Tuning an antibody against a CopG family regulator

The target is a CopG family transcriptional regulator from Cyanophyceae: MKQSTKNALNRAYVSLQRIVNELYREVDKAVDNGDYADVSLLEARAERLFEEAEAIIVVIAEQENGR

The starting binder is an antibody Fv: VH: EVQLVQSGAEVKKPGSSVKVSCKASGYTFNSYALSWVRQAPGQGLEWMGEIIPVLDIPYYAQKFQGRVTITADESTSTAYMELSSLRSEDTAVYYCARKASATDPDGDYWGQGTLVTVSS VL: NFMLTQPHSVSESPGKTVTISCTRSSGNIRALFLQWYQQRPGSAPTTVIYRGSDRPSGVPDRFSGSIDSSSNSASLTISGLKTEDEADYYCQSYDFDRRSDVFGGGTKLTVL

Predicted starting complex, target first:
């Protein structure tokens, strides 16, 4: 894997983790406001994006290790 | 099978440093976060920090910020935790653990623990 | 930071059911980041529940986990208690703001 590709995937991972954190902060606000429909929506998206961020780590490691 | 094998017990004086190693086998070392957790005698588990080896990005508990350094050597599949300015309250068993990930259906795997005794 | 609060100890007789609680002090408890560990004396912890309710391979189905959003708590339930279940039990979650794991204080389970 080219270093520029690894750097791009690393930046993607960091950005996704930031977005996941922001979504969980919005979950907390929605709970405080009693808006449980929004809680469910935000949690589902946060969980999906967290899983995608972890998948990026697996891809980087496989490309580095598989040589 | 996943295995985490830690370095042996150590006795240290206050003010010194200790470096504990954790050698991993049976999985892709680079793709999993590896954390360090300690347990003082008769006490609960206390998270110290973690590293994702392929990213080489450590995260530390605020309590240990400035005293702990966590590193990973990908070529030997070995993680290290170094704790400086030791005090008697740092006497504990230190564990390394491979954390579960979204792509691994089973839970964490833990090393056998390393007793560090800090005595004057 | 948030804290995870567990009862210091619980006890119950063999064959009965025990429930150990884990209450999060601020922010919402989240199943995806909620684990339970069993630690027998002299041993490293082992995972008995992850993602709030999932069991790793080899963990008996008499161990179960659940989340109660209204009380902001998780529960570990052990049915059909056996003497080998006598151990310390820890819940653990994740603090996104600090990128840190948080452990509960631990619960000593005694099987009488």
């Amino acid at each position: 894997m080219k270093q520029s590709t690894k750097n791009a995937l690393n930046r993607a991972y960091v950005s996704l983790q930031r977005i996941v954190n922001e979504l969980y902060r919005e979950v907390d606000k929605a709970v405080d406001n009693g808006d449980y429909a929004d809680v469910s929506l935000l949690e589902a998206r946060a969980e999906r994006l967290f899983e995608e961020a972890e998948a990026i780590i697996v891809v980087i490691a496989e490309q580095e290790n598989g040589r | 099978e996943v295995q985490l094998v830690q370095s042996g017990a150590e006795v240290k004086k206050p003010g010194s440093s200790v470096k504990v190693s954790c050698k991993a086998s049976g999985y892709t070392f680079n793709s999993y976060a590896l954390s360090w957790v300690r347990q003082a005698p008769g006490q609960g588990l206390e998270w110290m920090g973690e590293i994702i080896p392929v990213l080489d990005i450590p995260y530390y508990a605020q309590k240990f910020q400035g005293r702990v350094t966590i590193t990973a050597d990908e070529s030997t599949s070995t993680a290290y935790m170094e704790l400086s300015s030791l005090r008697s309250e740092d006497t504990a068993v230190y564990y390394c653990a491979r954390k579960a990930s979204a792509t691994d259906p089973d839970g964490d795997y833990w090393g056998q623990g390393t007793l560090v005794t800090v005595s004057s | 930071n948030f804290m995870l609060t567990q009862p210091h100890s619980v006890s119950e007789s063999p064959g009965k059911t025990v429930t150990i609680s884990c209450t999060r002090s601020s922010g919402n408890i989240r199943a995806l980041f909620l684990q339970w560990y069993q630690q027998r004396p002299g041993s490293a912890p082992t995972t008995v529940i992850y993602r709030g309710s999932d069991r790793p391979s080899g963990v008996p189905d008499r161990f179960s986990g659940s989340i109660d959003s209204s009380s902001n708590s998780a529960s570990l339930t052990i049915s059909g208690l056996k003497t080998e279940d006598e151990a310390d039990y820890y819940c653990q979650s994740y603090d996104f703001d600090r990128r840190s794991d948080v452990f509960g204080g631990g619960t000593k389970l005694t099987v009488l």

The site is helical, with nonpolar side chains such as Y24, F50 and I57 among acidic ones such as D28, E47 and E54. Antibody residues here always carry VH or VL, unprefixed residues belong to the target, and numbering is sequential along each chain. All structures and outcomes come from computation, and none has been measured in the lab.

Does N to F at VH position 30 make the antibody attach better? No, it is predicted to attach less well. In CDR-H1, the asparagine only grazes A61 and N65, while phenylalanine rests against E64. A nonpolar ring may be a poor partner for that acidic residue, and the starting design remains the current lead.

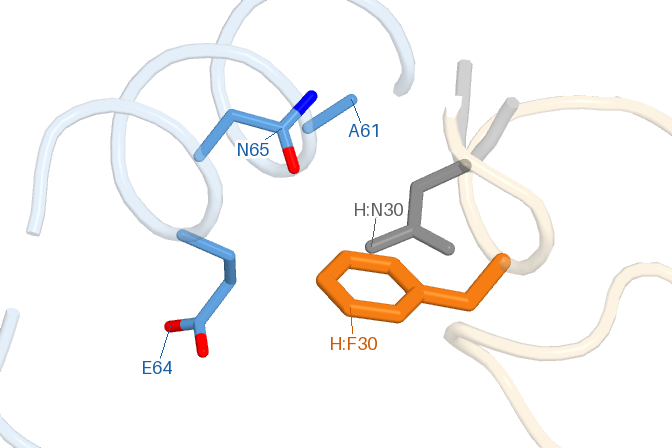
N to F at VH position 30, with the old side chain gray, the new one orange, and target residues A61, E64 and N65 blue. Throughout, dashed lines are the polar contacts of just the one model drawn; the text counts only contacts that most of the models share.

Is binding preserved, improved or reduced by N to S at VL position 28? Preserved, in the prediction. Both residues hydrogen bond to D28 through the CDR-L1 backbone. Serine trades packing against V31 for another bond to D28, and VH V54 gains a backbone bond to K6. These changes may cancel, and the mutation is not kept.

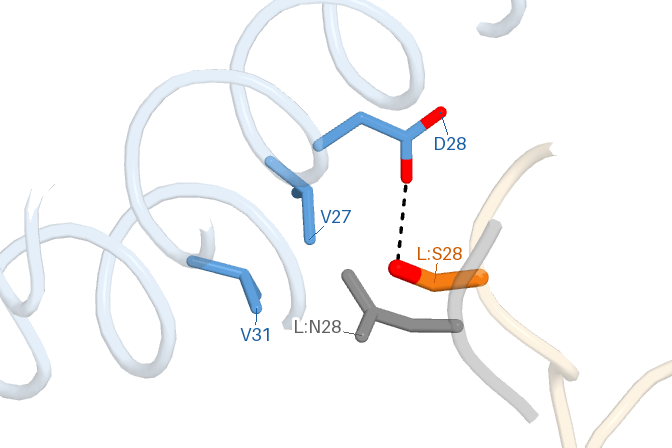
N to S at VL position 28, with V27, D28 and V31.

Is L to K at VL position 32 bad news for binding? No, the prediction is good news, and this becomes the current lead. Both CDR-L1 side chains lie against E47. Lysine probably helps by keeping that packing while bringing a positive charge near the glutamate, though no salt bridge appears.

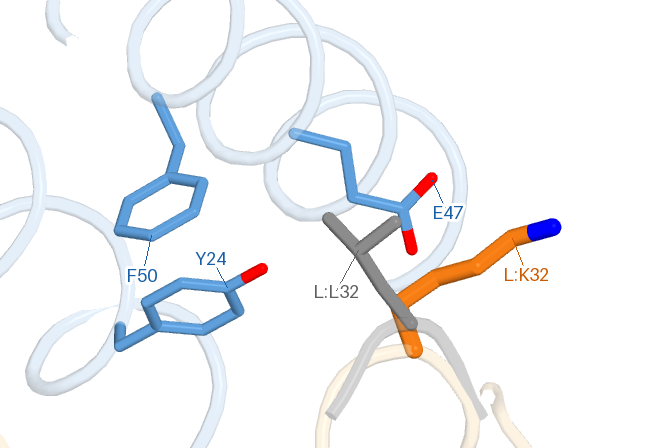
L to K at VL position 32, with Y24, E47 and F50.

With that lysine in place, does N to S at VL position 28 hurt? No, predicted binding is about the same. The backbone bond to D28 survives and the V31 contact goes, suggesting that asparagine's packing adds little. The current lead stands.

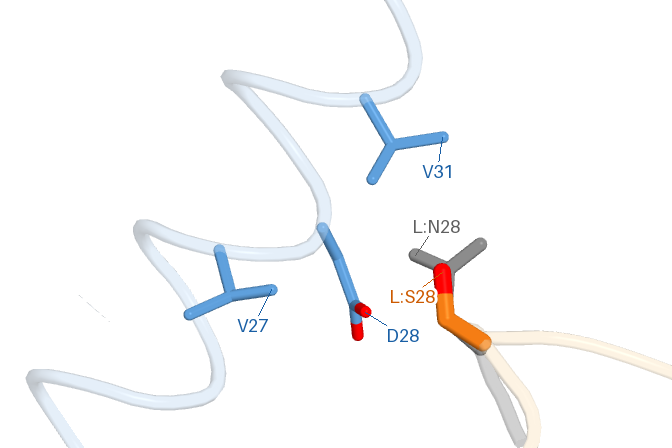
N to S at VL position 28, alongside V27, D28 and V31.

In which direction does N to V at VH position 30 push binding? Downward, in the model, so it is dropped. Valine settles against A61, where asparagine only skims I57 and A61, but VH A102 loses its backbone hydrogen bond to E54. That loss may outweigh the added packing.

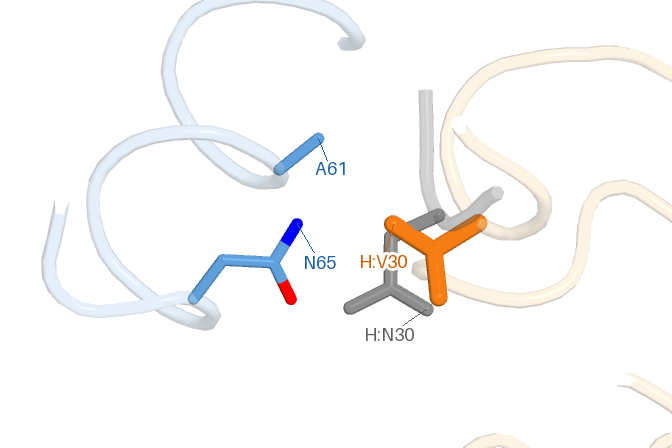
N to V at VH position 30, with A61 and N65.

What is the net effect of L to A at VH position 55? A net loss in predicted binding. This CDR-H2 leucine spans Y13 and I57, whereas alanine reaches only Y13. New contacts elsewhere, including a salt bridge from VL R24 to D28, apparently cannot replace that nonpolar packing, so leucine stays.

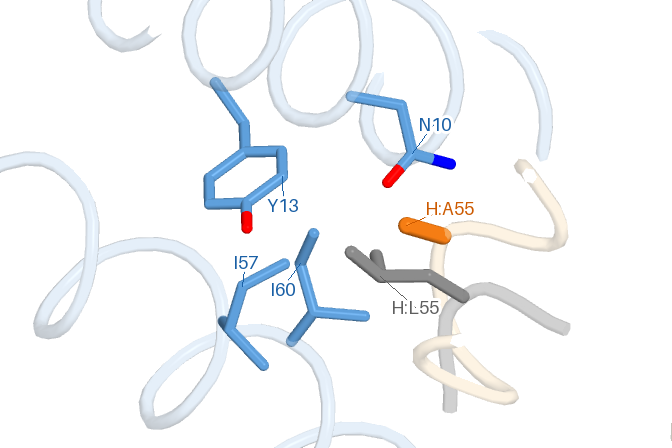
L to A at VH position 55, with N10, Y13, I57 and I60.

Does the antibody attach better after L to K at VH position 55? No, modelled attachment is weaker, and leucine stays again. Lysine reaches both Y13 and I57, but neighbouring VH I52 loses contact with both. Together with the alanine trial, this suggests that the patch needs hydrophobic bulk as well as reach.

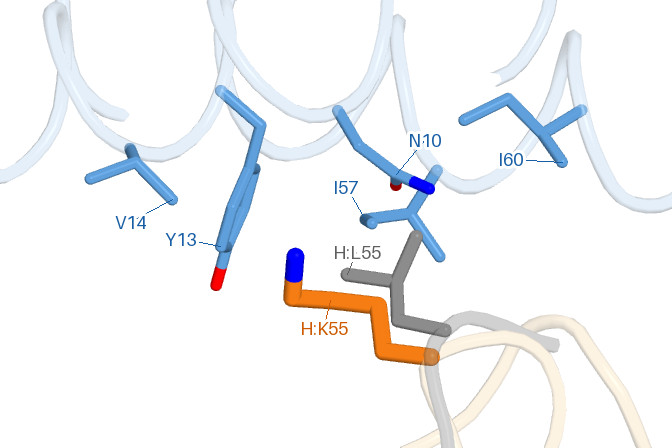
L to K at VH position 55, with Y13, I57 and I60.

Does A to L at VH position 102 preserve, improve or reduce binding? It improves predicted binding and is carried forward. Leucine keeps this CDR-H3 position's contact with E51 and backbone bond to E54, and also reaches F50. Covering that aromatic ring plausibly explains the gain. Elsewhere, VH N30 gains a hydrogen bond to N65, while VL R30 loses one to the Y24 backbone.

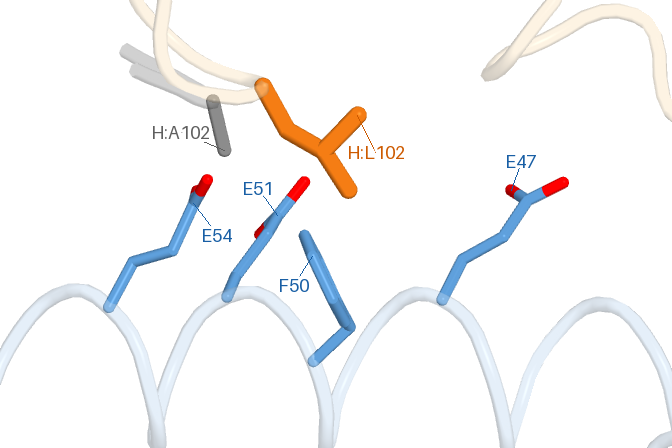
A to L at VH position 102, with E47, F50, E51 and E54.

Is N to Y at VL position 28 bad news? No, it is good news for computed binding, and joins the current lead. Tyrosine keeps the contacts with V27 and V31 and the backbone bond to D28, but gives up a hydrogen bond to E43. Its ring may cover the valines better, and VL R30 also recovers its bond to Y24.

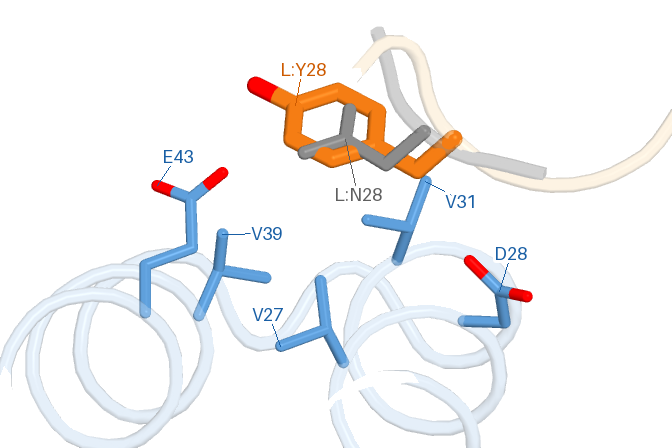
N to Y at VL position 28, with V27, D28, V31 and E43.

Does binding suffer from S to R at VH position 31? No, the prediction is neutral, and serine stays. Either CDR-H1 residue touches V58, and the longer, charged arginine finds no additional partner.

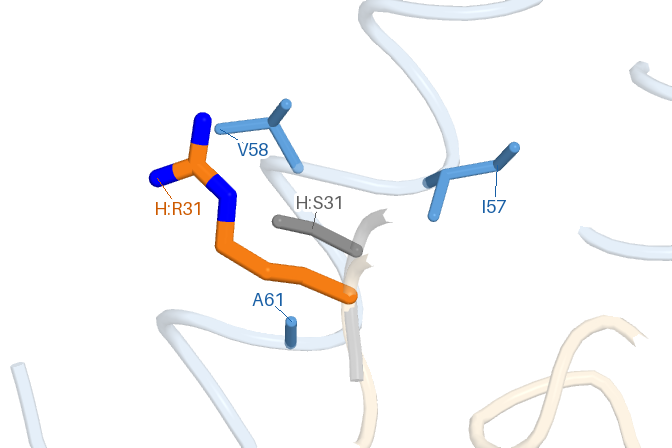
S to R at VH position 31, with I57, V58 and A61.

Which way does F to W at VL position 96 move binding? Downward, by prediction, so it is set aside. This CDR-L3 phenylalanine nestles among V20, N21, Y24 and F50. Tryptophan keeps those contacts and adds Q17, but VH T103 comes away from E51. The larger ring may disturb the fit elsewhere.

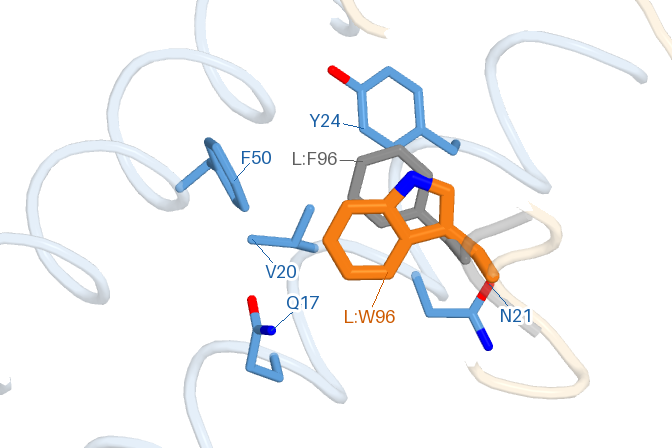
F to W at VL position 96, with Q17, V20, N21, Y24 and F50.

What is the net effect of N to V at VH position 30 on the current lead? A loss in modelled binding. Valine keeps the A61 contact but cannot form asparagine's hydrogen bond to N65, and VH V54 loses its backbone bond to K6. Asparagine stays, and its polar amide seems to suit this spot better than either nonpolar replacement.

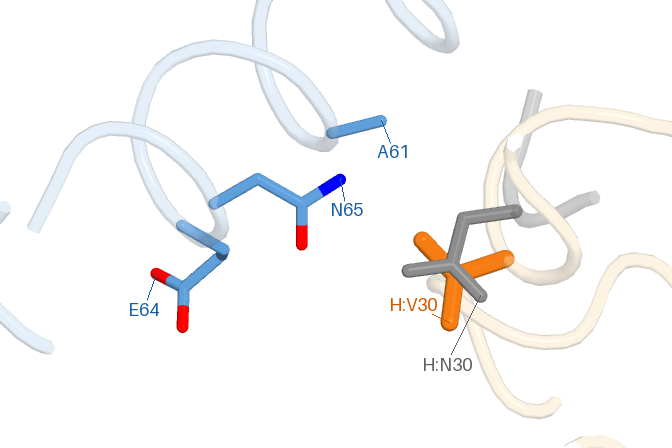
N to V at VH position 30, with A61, E64 and N65.

Does K to G at VL position 32 help the antibody attach? No, it is predicted to attach far less well and is discarded. Glycine leaves E47 and finds no lasting partner. Nearby VL R30 also loses its hold on Y24 and its salt bridge to D28, although VL A31 picks up Y24. Glycine's flexibility may let the loop rearrange.

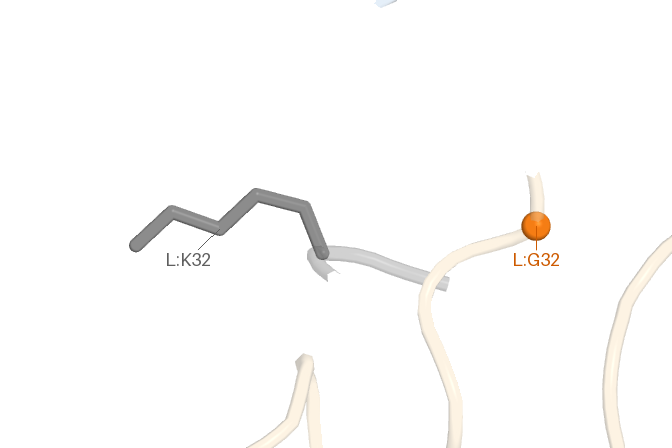
K to G at VL position 32, with the old binder laid onto the new pose.

Is binding preserved, improved or reduced after K to N at VL position 32? Greatly reduced, in the prediction, so lysine stays. Asparagine hydrogen bonds to E47 in place of lysine's packing. Among other shifts, VH L102 leaves F50 and VH T103 leaves E51. Since leucine, glycine and asparagine all trail lysine, length and positive charge together probably matter here.

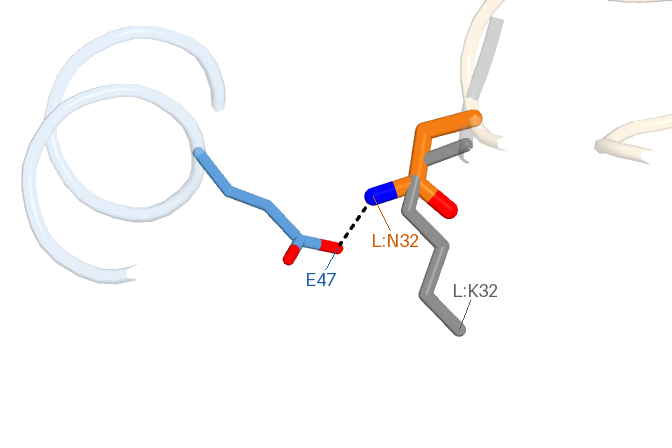
K to N at VL position 32, with E47.

Is R to Y at VL position 99 bad news? Yes, very bad news for predicted binding, and arginine is retained. In CDR-L3, tyrosine exchanges a hydrogen bond to Y13 for packing against Q17 and N21 and a bond to N21. Other contacts form nearby, but VL F96 loses V20 and F50, and VH T103 loses E51. The new contacts may come at the expense of the wider fit.

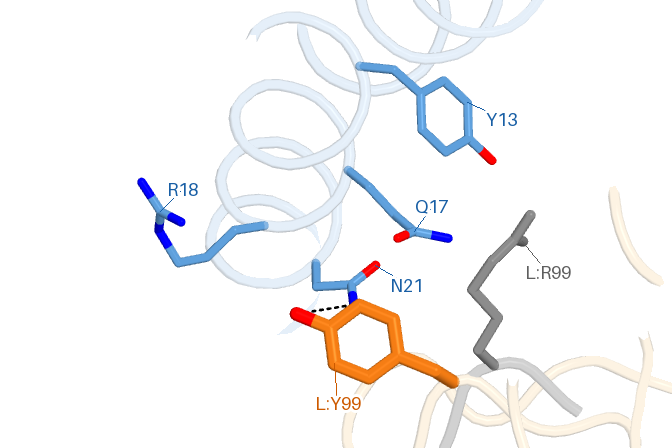
R to Y at VL position 99, with Y13, Q17, R18 and N21.

Does F to S at VL position 96 hurt binding? No, the computed effect is about neutral, and the current lead is unchanged. Serine gives up V20, Y24 and F50 but hydrogen bonds to N21. Its neighbours may compensate, as VL Y94 takes up F50 and VL D97 adds a backbone bond to N21.

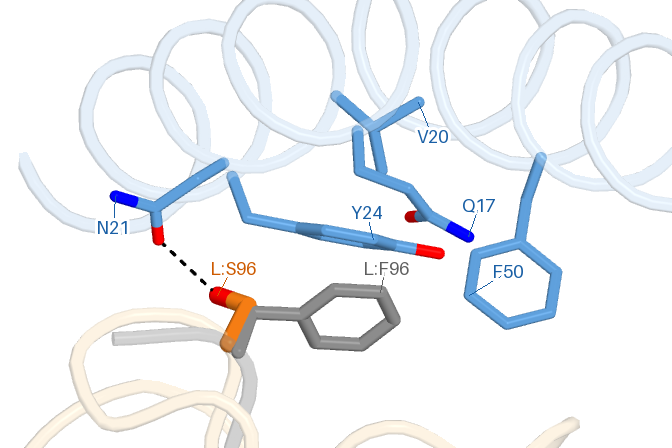
F to S at VL position 96, with Q17, V20, N21, Y24 and F50.

In which direction does S to R at VH position 101 push binding? Upward, in the model, and the mutation is kept. Serine hardly reaches E54 from CDR-H3, while arginine lies against both E54 and V58. Its length and a charge that complements the glutamate probably help, although no salt bridge is seen.

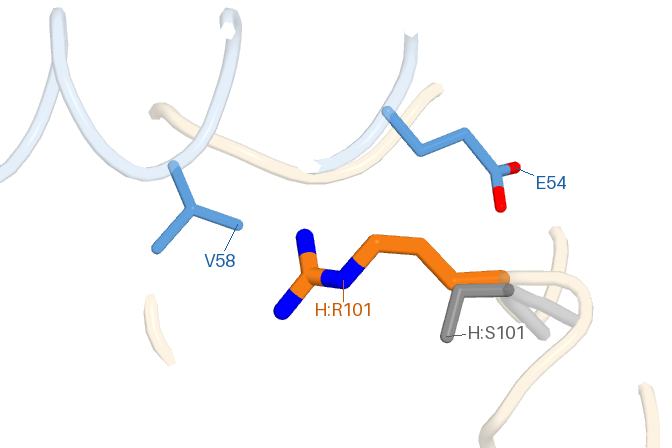
S to R at VH position 101, with E54 and V58.

The best design overall carries VL Y28, VL K32, VH R101 and VH L102. Its interface is modelled with confidence, and it is predicted to bind far better than the start.

Its sequence is: VH: EVQLVQSGAEVKKPGSSVKVSCKASGYTFNSYALSWVRQAPGQGLEWMGEIIPVLDIPYYAQKFQGRVTITADESTSTAYMELSSLRSEDTAVYYCARKARLTDPDGDYWGQGTLVTVSS VL: NFMLTQPHSVSESPGKTVTISCTRSSGYIRAKFLQWYQQRPGSAPTTVIYRGSDRPSGVPDRFSGSIDSSSNSASLTISGLKTEDEADYYCQSYDFDRRSDVFGGGTKLTVL

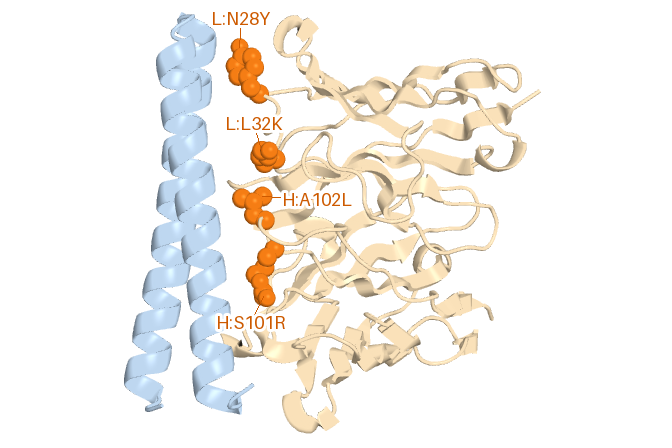
The final complex, with the target pale blue, the binder pale orange, and side chains that differ from the start as orange spheres.

So what does this target want? The predictions favor long, positive side chains beside its glutamates, with VL K32 at E47 and VH R101 at E54. They favor leucine at VH 55 over Y13 and I57 and at VH 102 against F50, tyrosine at VL 28 by V31 and D32, and asparagine at VH 30 near N65. VL F33 on Y24 and F50, and salt bridges from VL R30 to D28 and VL D97 to R25, also support the modelled interface, though no trial tests them.

VL 96 accepts phenylalanine or serine, but the predictions argue against tryptophan there. They also disfavor phenylalanine or valine at VH 30, alanine or lysine at VH 55 and, most strongly, glycine or asparagine at VL 32 and tyrosine at VL 99.